The surface this antibody Fv covers on its target, the gene 61 protein of a Mycobacterium phage, is mostly helical, with a patch of aromatic and aliphatic side chains bordered by charged ones. Every structure here is computed, and every effect comes from a prediction model's assessment of the interface, not from measurement.

Target: MRRVLITGSRVWKDRTTVWDALADELHRSPYGLVVVHGGARGADDIADRWAWGMRQEGFNVTPELHRADWEWHGKKAGVLRNIEMVRAGADVCLAFPLGRSVGTRHCMREAQKAGIPVINFGDKP

Starting Fv: VH: QVQLVQSGAEVKKPGASVKVSCKAFGYKFTISNIHWVRQAPGQGLEWVGWILPLEGETNYAQKFQGRVTMTRDTSISTAYMELSRLRSDDTAVYYCARSYIFMLDFNIWGQGTMVTVSS VL: DIQMTQSPSSVSASVGDRVTIACRASESVGKKRNWYQQRPGKAPQLLIYAATTLLSGVPSRFSGSGSGTDFTLTINSLQPEDFATYYCQQDGLYPLTFGGGTKLEIK

Numbering is sequential along each chain, not by an antibody scheme. At the start, heavy-chain Y100, I101, F102 and M103 in CDR-H3 cover the patch around target W19, W50, M54 and F59, while CDR-H1 lies along target A23 to H27. Heavy-chain K28, R98 and D105 form salt bridges with target D24, D20 and R15, respectively, and the light chain reaches target D14 and R15. Each variant is compared with the parent, meaning the best design so far.

## Variant 1

Applied to this binder, heavy-chain I31L is predicted to benefit binding. In CDR-H1, isoleucine rests against target A23, L26 and F59. Leucine keeps those contacts and adds target H27, so branching farther from the backbone may fit this patch better. Heavy-chain K28 loses its salt bridge to target D24, but the variant still becomes the parent.

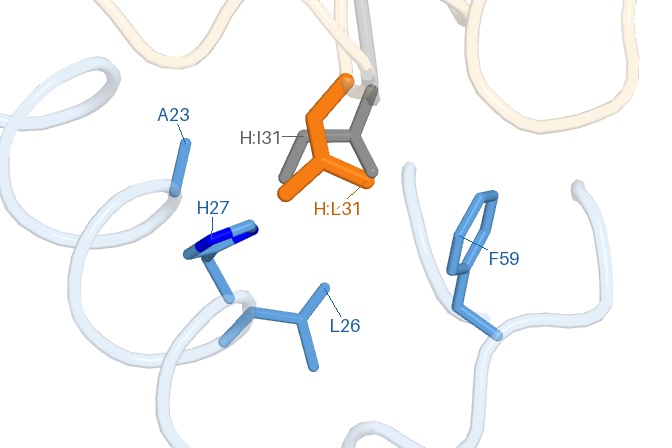
Heavy-chain I31L near target A23, L26, H27 and F59, with the old side chain gray, the new one orange and target residues blue. The close-ups each come from a single predicted structure, whose polar contacts are dashed; some don't hold up in repeat predictions, and the text doesn't count them.

## Variant 2

There is reason to expect that heavy-chain K28T with light-chain L55E makes binding stronger. Heavy-chain K28 only leans on target D24 and H27, whereas threonine hydrogen-bonds to D24 and sits against A23 and H27. In CDR-L2, glutamate turns a marginal contact with target R15 into a salt bridge, though heavy-chain Y100 loses touch with that arginine. Either new polar interaction could explain the gain, and both changes carry forward.

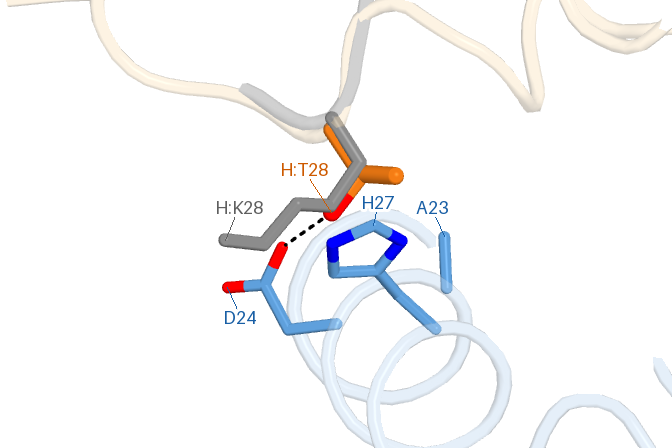
Heavy-chain K28T with target A23, D24 and H27.

## Variant 3

Let's talk about light-chain R33L/L93G. It leaves predicted binding about the same. These positions, in CDR-L1 and CDR-L3, make no lasting contact with the target before or after, which fits the result. The parent stays.

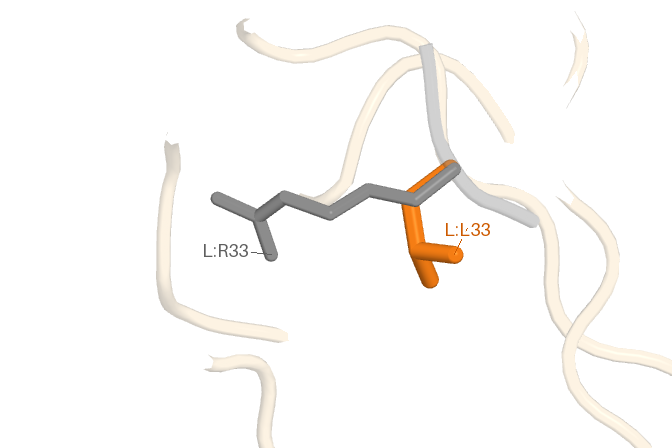
Light-chain R33L, with no target residue close enough to draw.

## Variant 4

In this binder, heavy-chain T30I/L52K/Y100F is predicted to be neutral for binding. Isoleucine makes fuller contact with target H27, and the CDR-H2 lysine gains a salt bridge to target E57. Phenylalanine adds contact with target R15 and T16 but cannot keep tyrosine's hydrogen bond to D20, and heavy-chain T28 slips off target A23. Gains and losses may cancel, or each may matter little. None of the changes is kept.

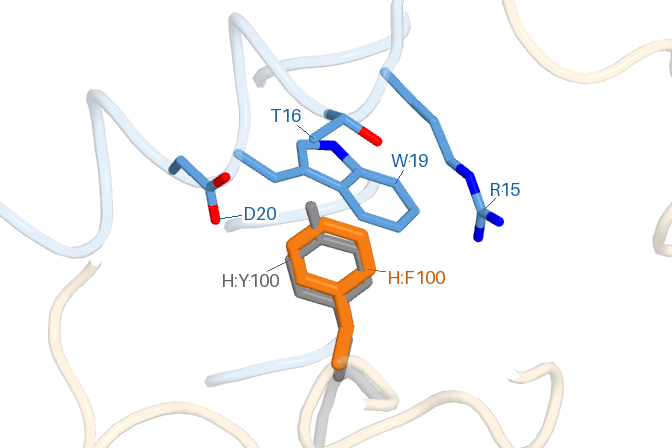
Heavy-chain Y100F with target R15, T16, W19 and D20.

## Variant 5

Heavy-chain T30I/S32Y/I101L can be expected to weaken binding, so the parent stands. Heavy-chain I30 only grazes target H27, and heavy-chain L101 keeps isoleucine's partners. The tyrosine, replacing a serine with no stable contact, hydrogen-bonds to target D20 and lies against A23.

Heavy-chain Y100 and N107 gain hydrogen bonds to target T16, but heavy-chain T28 and L31 lose target A23 and H27, respectively. The bulky tyrosine may be unseating CDR-H1, although it isn't tested alone.

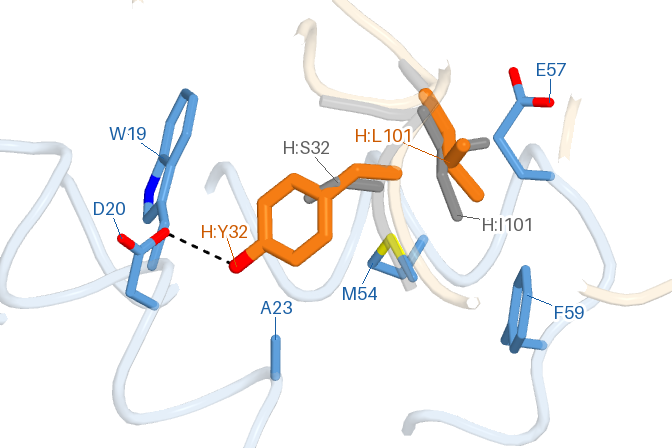
Heavy-chain S32Y/I101L with target W19, D20, A23, M54, E57 and F59.

## Variant 6

Consider heavy-chain I101Y/M103T. It hurts predicted binding and is dropped. Tyrosine meets the same target residues as isoleucine, M54, E57 and F59, while threonine hardly reaches the target W19 ring that methionine covers. Heavy-chain T28 also loses target A23. Poorer nonpolar cover of the tryptophan is a plausible cause, but an awkward fit of the larger tyrosine could contribute.

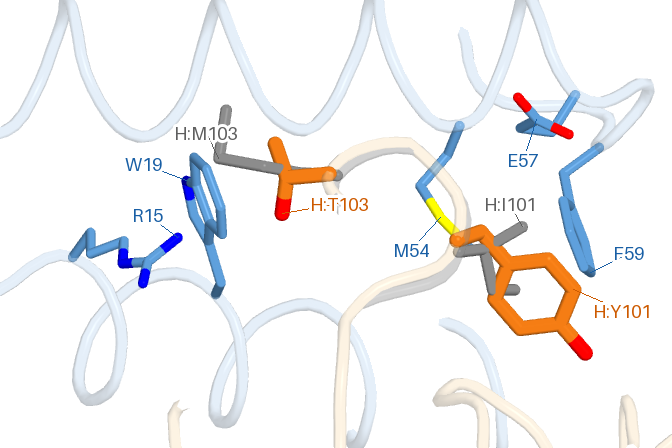
Heavy-chain I101Y/M103T with target R15, W19, M54, E57 and F59.

## Variant 7

Applied together, heavy-chain N33L/E57K and light-chain L93G are predicted to be slightly beneficial for binding. The positions lie in CDR-H1, CDR-H2 and CDR-L3, and none engages the target consistently with either side chain, so the contacts don't explain the small gain. All three changes pass into the parent.

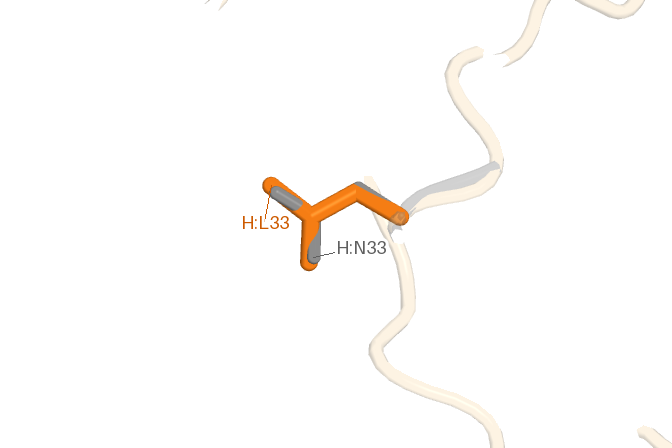
Heavy-chain N33L, with no target residue near enough to show.

## Variant 8

There is reason to expect that heavy-chain L31Y with light-chain Y49Q/E55Y makes binding weaker. Target R15 loses its salt bridges to light-chain E55 and heavy-chain D105, and glutamine scarcely replaces the packing that light-chain Y49 gives it. Heavy-chain Y31 lacks leucine's contact with target A23, and light-chain S56 leaves target D14. Stripping the arginine of its acidic and aromatic partners seems the likeliest cause, though no change is isolated. The parent is retained.

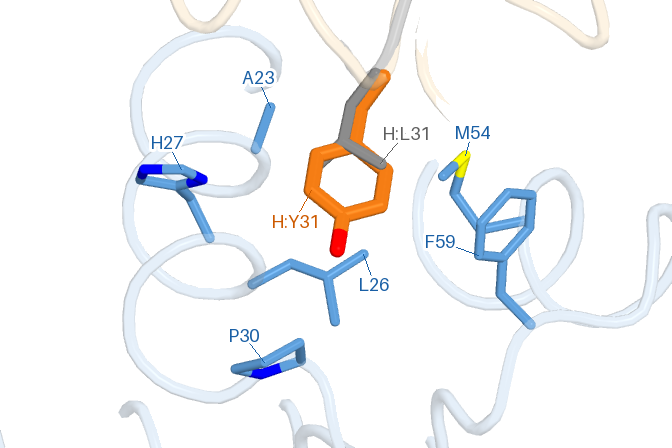
Heavy-chain L31Y with target A23, L26, H27, P30, M54 and F59.

## Variant 9

Let's talk about heavy-chain I101G with light-chain Y49E/S56R. It badly hurts predicted binding and is discarded. The Fv cannot be placed reliably on the target, so there are no new contacts to read. In the parent, heavy-chain I101 covers target M54, E57 and F59, while light-chain Y49 and S56 touch target R15 and D14. Glycine removes a hydrophobic side chain and may loosen CDR-H3, but the light-chain changes could share the blame.

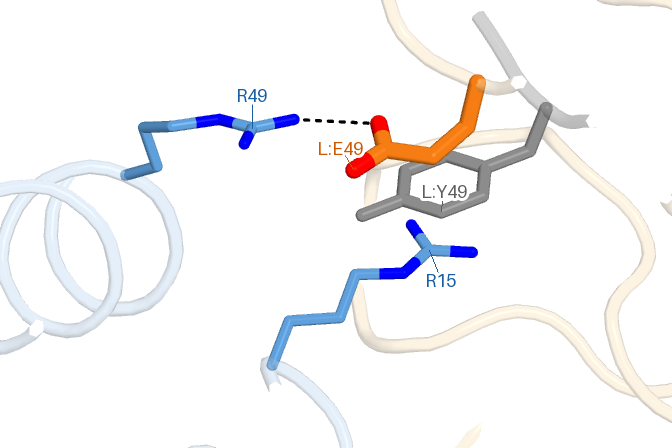
Light-chain Y49E with target R15 and R49.

## Variant 10

On this parent, heavy-chain Y27H/N107Y is predicted to be neutral for binding. Both original residues only skim the target. Histidine settles against target D20 and D24, hydrogen-bonding to the latter, while the CDR-H3 tyrosine touches target T16 and hydrogen-bonds to D20. Heavy-chain T28 now bonds to target H27 and uses its backbone for D24. The extra polar contacts may only repay the cost of displacing water, and neither change is kept.

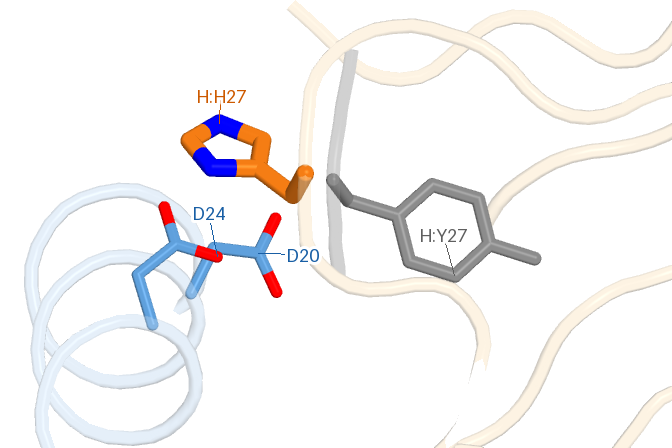
Heavy-chain Y27H with target D20 and D24.

## Variant 11

Heavy-chain Y100F alone is expected to make binding neither stronger nor weaker. The ring stays against target R15 and W19 and adds T16, while the hydrogen bond to target D20 goes. The hydroxyl therefore looks dispensable, perhaps because heavy-chain R98 already pairs with that aspartate. The parent keeps tyrosine.

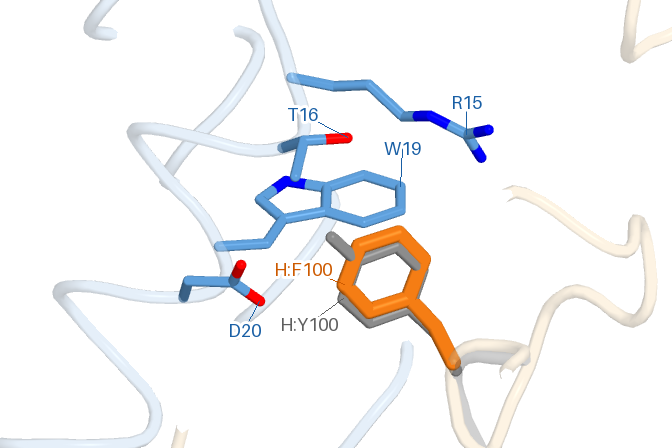
Heavy-chain Y100F beside target R15, T16, W19 and D20.

## Variant 12

Take light-chain S56H. It makes no real difference to modelled binding and isn't adopted. Histidine rests on target D14 just as serine does, suggesting that this CDR-L2 position has room for a ring but gains nothing from it.

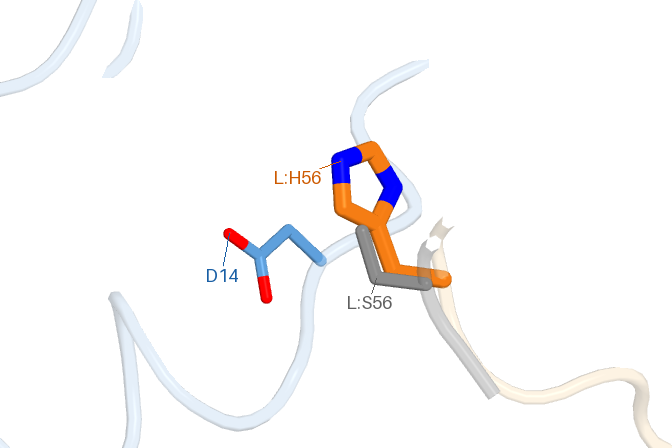
Light-chain S56H with target D14.

## Variant 13

Applied to this binder, heavy-chain L31F with light-chain E55D is predicted to be neutral, and the parent stays. Phenylalanine holds target L26, H27 and F59, but both it and heavy-chain T28 miss target A23. Aspartate, a carbon shorter than glutamate, loses the salt bridge to target R15. That bridge thus appears dispensable here, possibly because heavy-chain D105 and light-chain Y49 still hold the arginine.

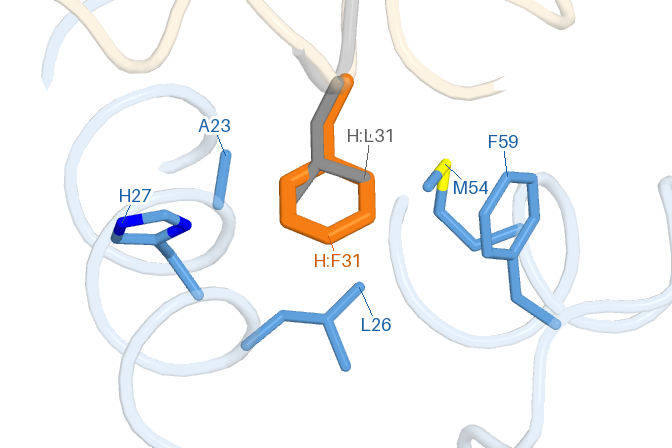
Heavy-chain L31F with target A23, L26, H27, M54 and F59.

## Variant 14

There is reason to expect that heavy-chain Y100F/I101L leaves binding much as it is. Phenylalanine again trades the bond to target D20 for contact with T16, and leucine covers target M54, E57 and F59 as isoleucine does. Neither is kept, but tolerance of this leucine strengthens the suspicion that heavy-chain S32Y causes the loss in variant 5.

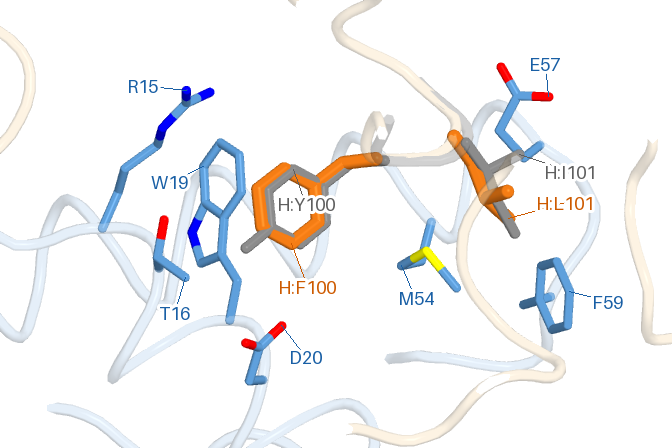
Heavy-chain Y100F/I101L with target R15, T16, W19, D20, M54, E57 and F59.

## Variant 15

Let's look at heavy-chain Y27K/T28N. It hurts predicted binding and is set aside. Lysine makes a salt bridge to target D24, which tyrosine only brushes. Asparagine hydrogen-bonds to target D20 and, through its backbone, to D24, but gives up threonine's contact with target H27, which heavy-chain T30 picks up. These contacts don't readily explain the loss. One possibility is that the original pair better supports the shape of CDR-H1.

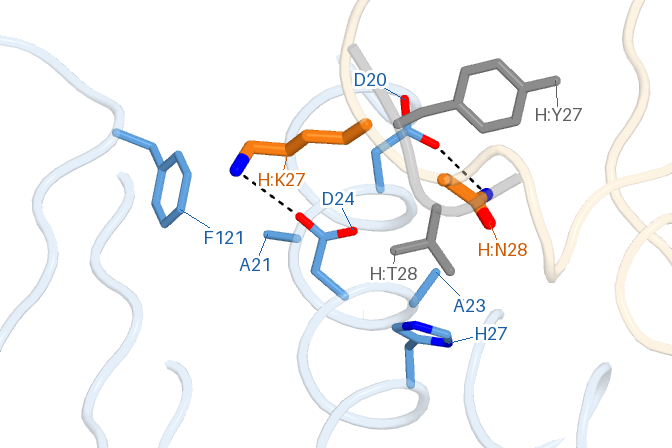
Heavy-chain Y27K/T28N with target D20, A21, A23, D24, H27 and F121.

## Variant 16

Heavy-chain T30I/Y100F with light-chain K32A is predicted to be neutral for binding. Isoleucine sits more fully on target H27 than threonine does, and phenylalanine stays on target W19 without bonding to D20. The CDR-L1 position has no persistent contact either way. The added packing seems to buy little, and the parent is unchanged.

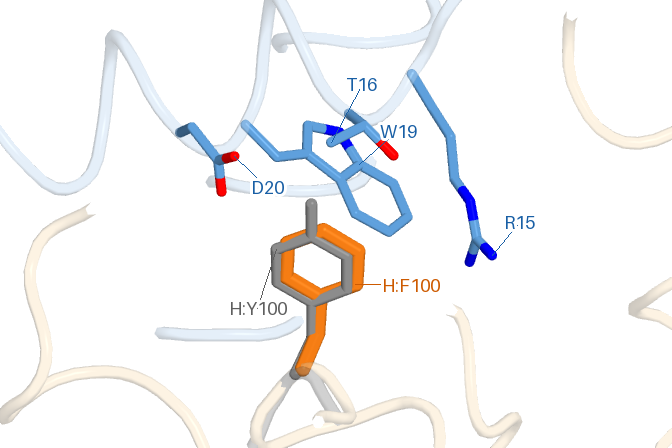
Heavy-chain Y100F near target R15, T16, W19 and D20.

## Variant 17

Heavy-chain L54M can be expected neither to strengthen nor to weaken binding. Both side chains reach from CDR-H2 to target F59, so that ring appears to accept either of these similarly sized nonpolar partners. Leucine stays.

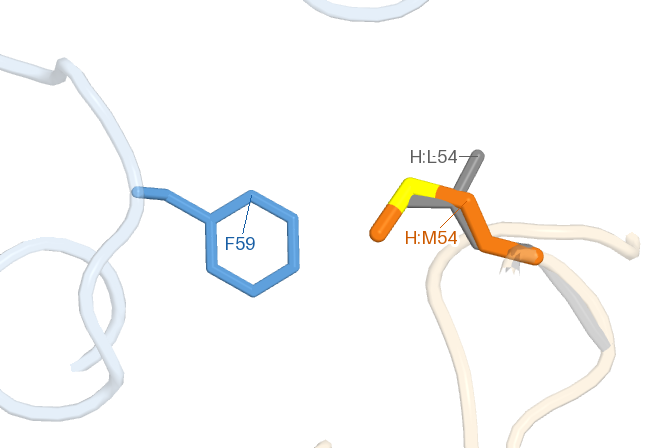
Heavy-chain L54M with target F59.

## Variant 18

Consider heavy-chain G56A/Y100F with light-chain R33L. It doesn't appreciably change predicted binding and isn't carried forward. The CDR-H2 and CDR-L1 positions have no regular target partner before or after. Phenylalanine again gains target T16 and loses the bond to D20, while heavy-chain T28 leaves target A23, apparently at little cost.

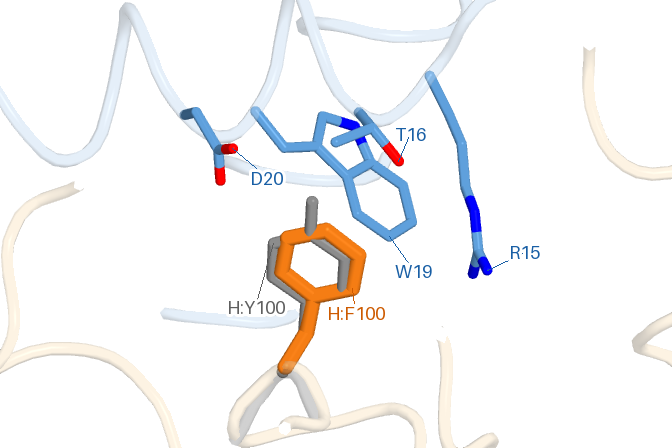
Heavy-chain Y100F alongside target R15, T16, W19 and D20.

## Variant 19

Applied to this binder, heavy-chain Y100H/F102V is predicted to be detrimental to binding, so the parent stands. Histidine keeps target W19 and the hydrogen bond to D20 but swaps R15 for T16, and heavy-chain T28 loses target A23. Valine touches target W19, W50, G53 and M54 as phenylalanine does, yet probably fills that space less well. The more polar histidine may also contribute.

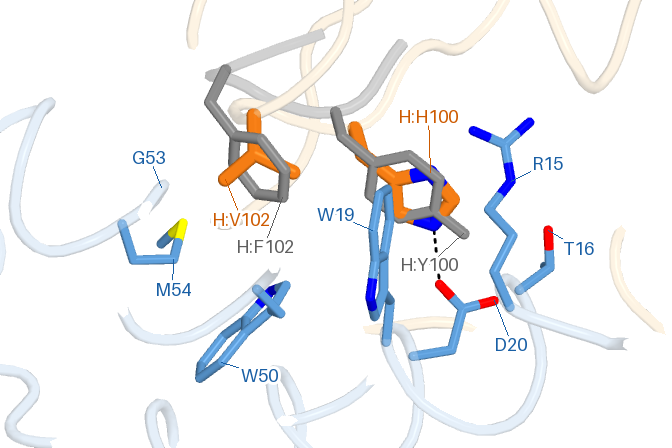
Heavy-chain Y100H/F102V with target R15, T16, W19, D20, W50, G53 and M54.

## What the target wants

The best design is variant 7, which carries heavy-chain K28T/I31L/N33L/E57K and light-chain L55E/L93G. Its interface is modelled confidently, and it is predicted to bind far better than the start.

Final Fv: VH: QVQLVQSGAEVKKPGASVKVSCKAFGYTFTLSLIHWVRQAPGQGLEWVGWILPLEGKTNYAQKFQGRVTMTRDTSISTAYMELSRLRSDDTAVYYCARSYIFMLDFNIWGQGTMVTVSS VL: DIQMTQSPSSVSASVGDRVTIACRASESVGKKRNWYQQRPGKAPQLLIYAATTLESGVPSRFSGSGSGTDFTLTINSLQPEDFATYYCQQDGGYPLTFGGGTKLEIK

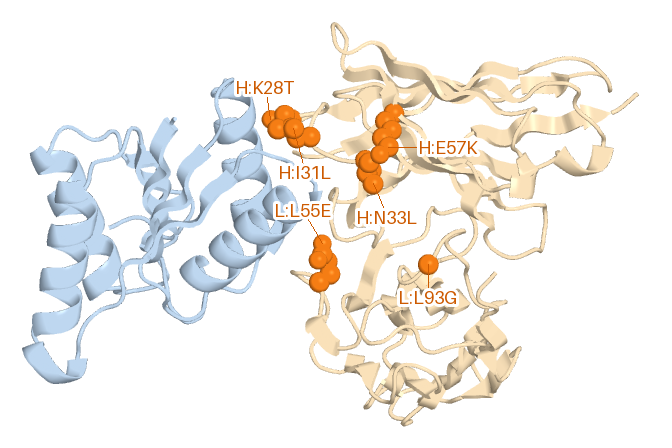
The final complex, with the target pale blue, the binder pale orange and side chains that differ from the start as orange spheres.

The predictions favor a hydrophobic CDR-H3 over target W19, W50, M54 and F59. On the heavy chain, that means tyrosine or phenylalanine at 100, isoleucine or leucine at 101, phenylalanine at 102 and methionine at 103. Alongside, they favor heavy-chain L31 against target A23, L26, H27 and F59, a small hydrogen-bonding heavy-chain T28 by target D24, and leucine or methionine at heavy-chain 54.

At the charged border, the favored arrangement pairs heavy-chain R98 with target D20 and surrounds target R15 with heavy-chain D105 and light-chain Y49 and E55. Losing the glutamate's bridge can be tolerated when the other partners remain.

On the evidence of combined changes, the predictions argue against shrinking heavy-chain 101 to 103, removing several partners of target R15 at once, putting a bulky ring at heavy-chain 32, or introducing heavy-chain Y27K/T28N. Extra hydrogen bonds and salt bridges around the rim often bring no predicted gain, so preserve the central packing first.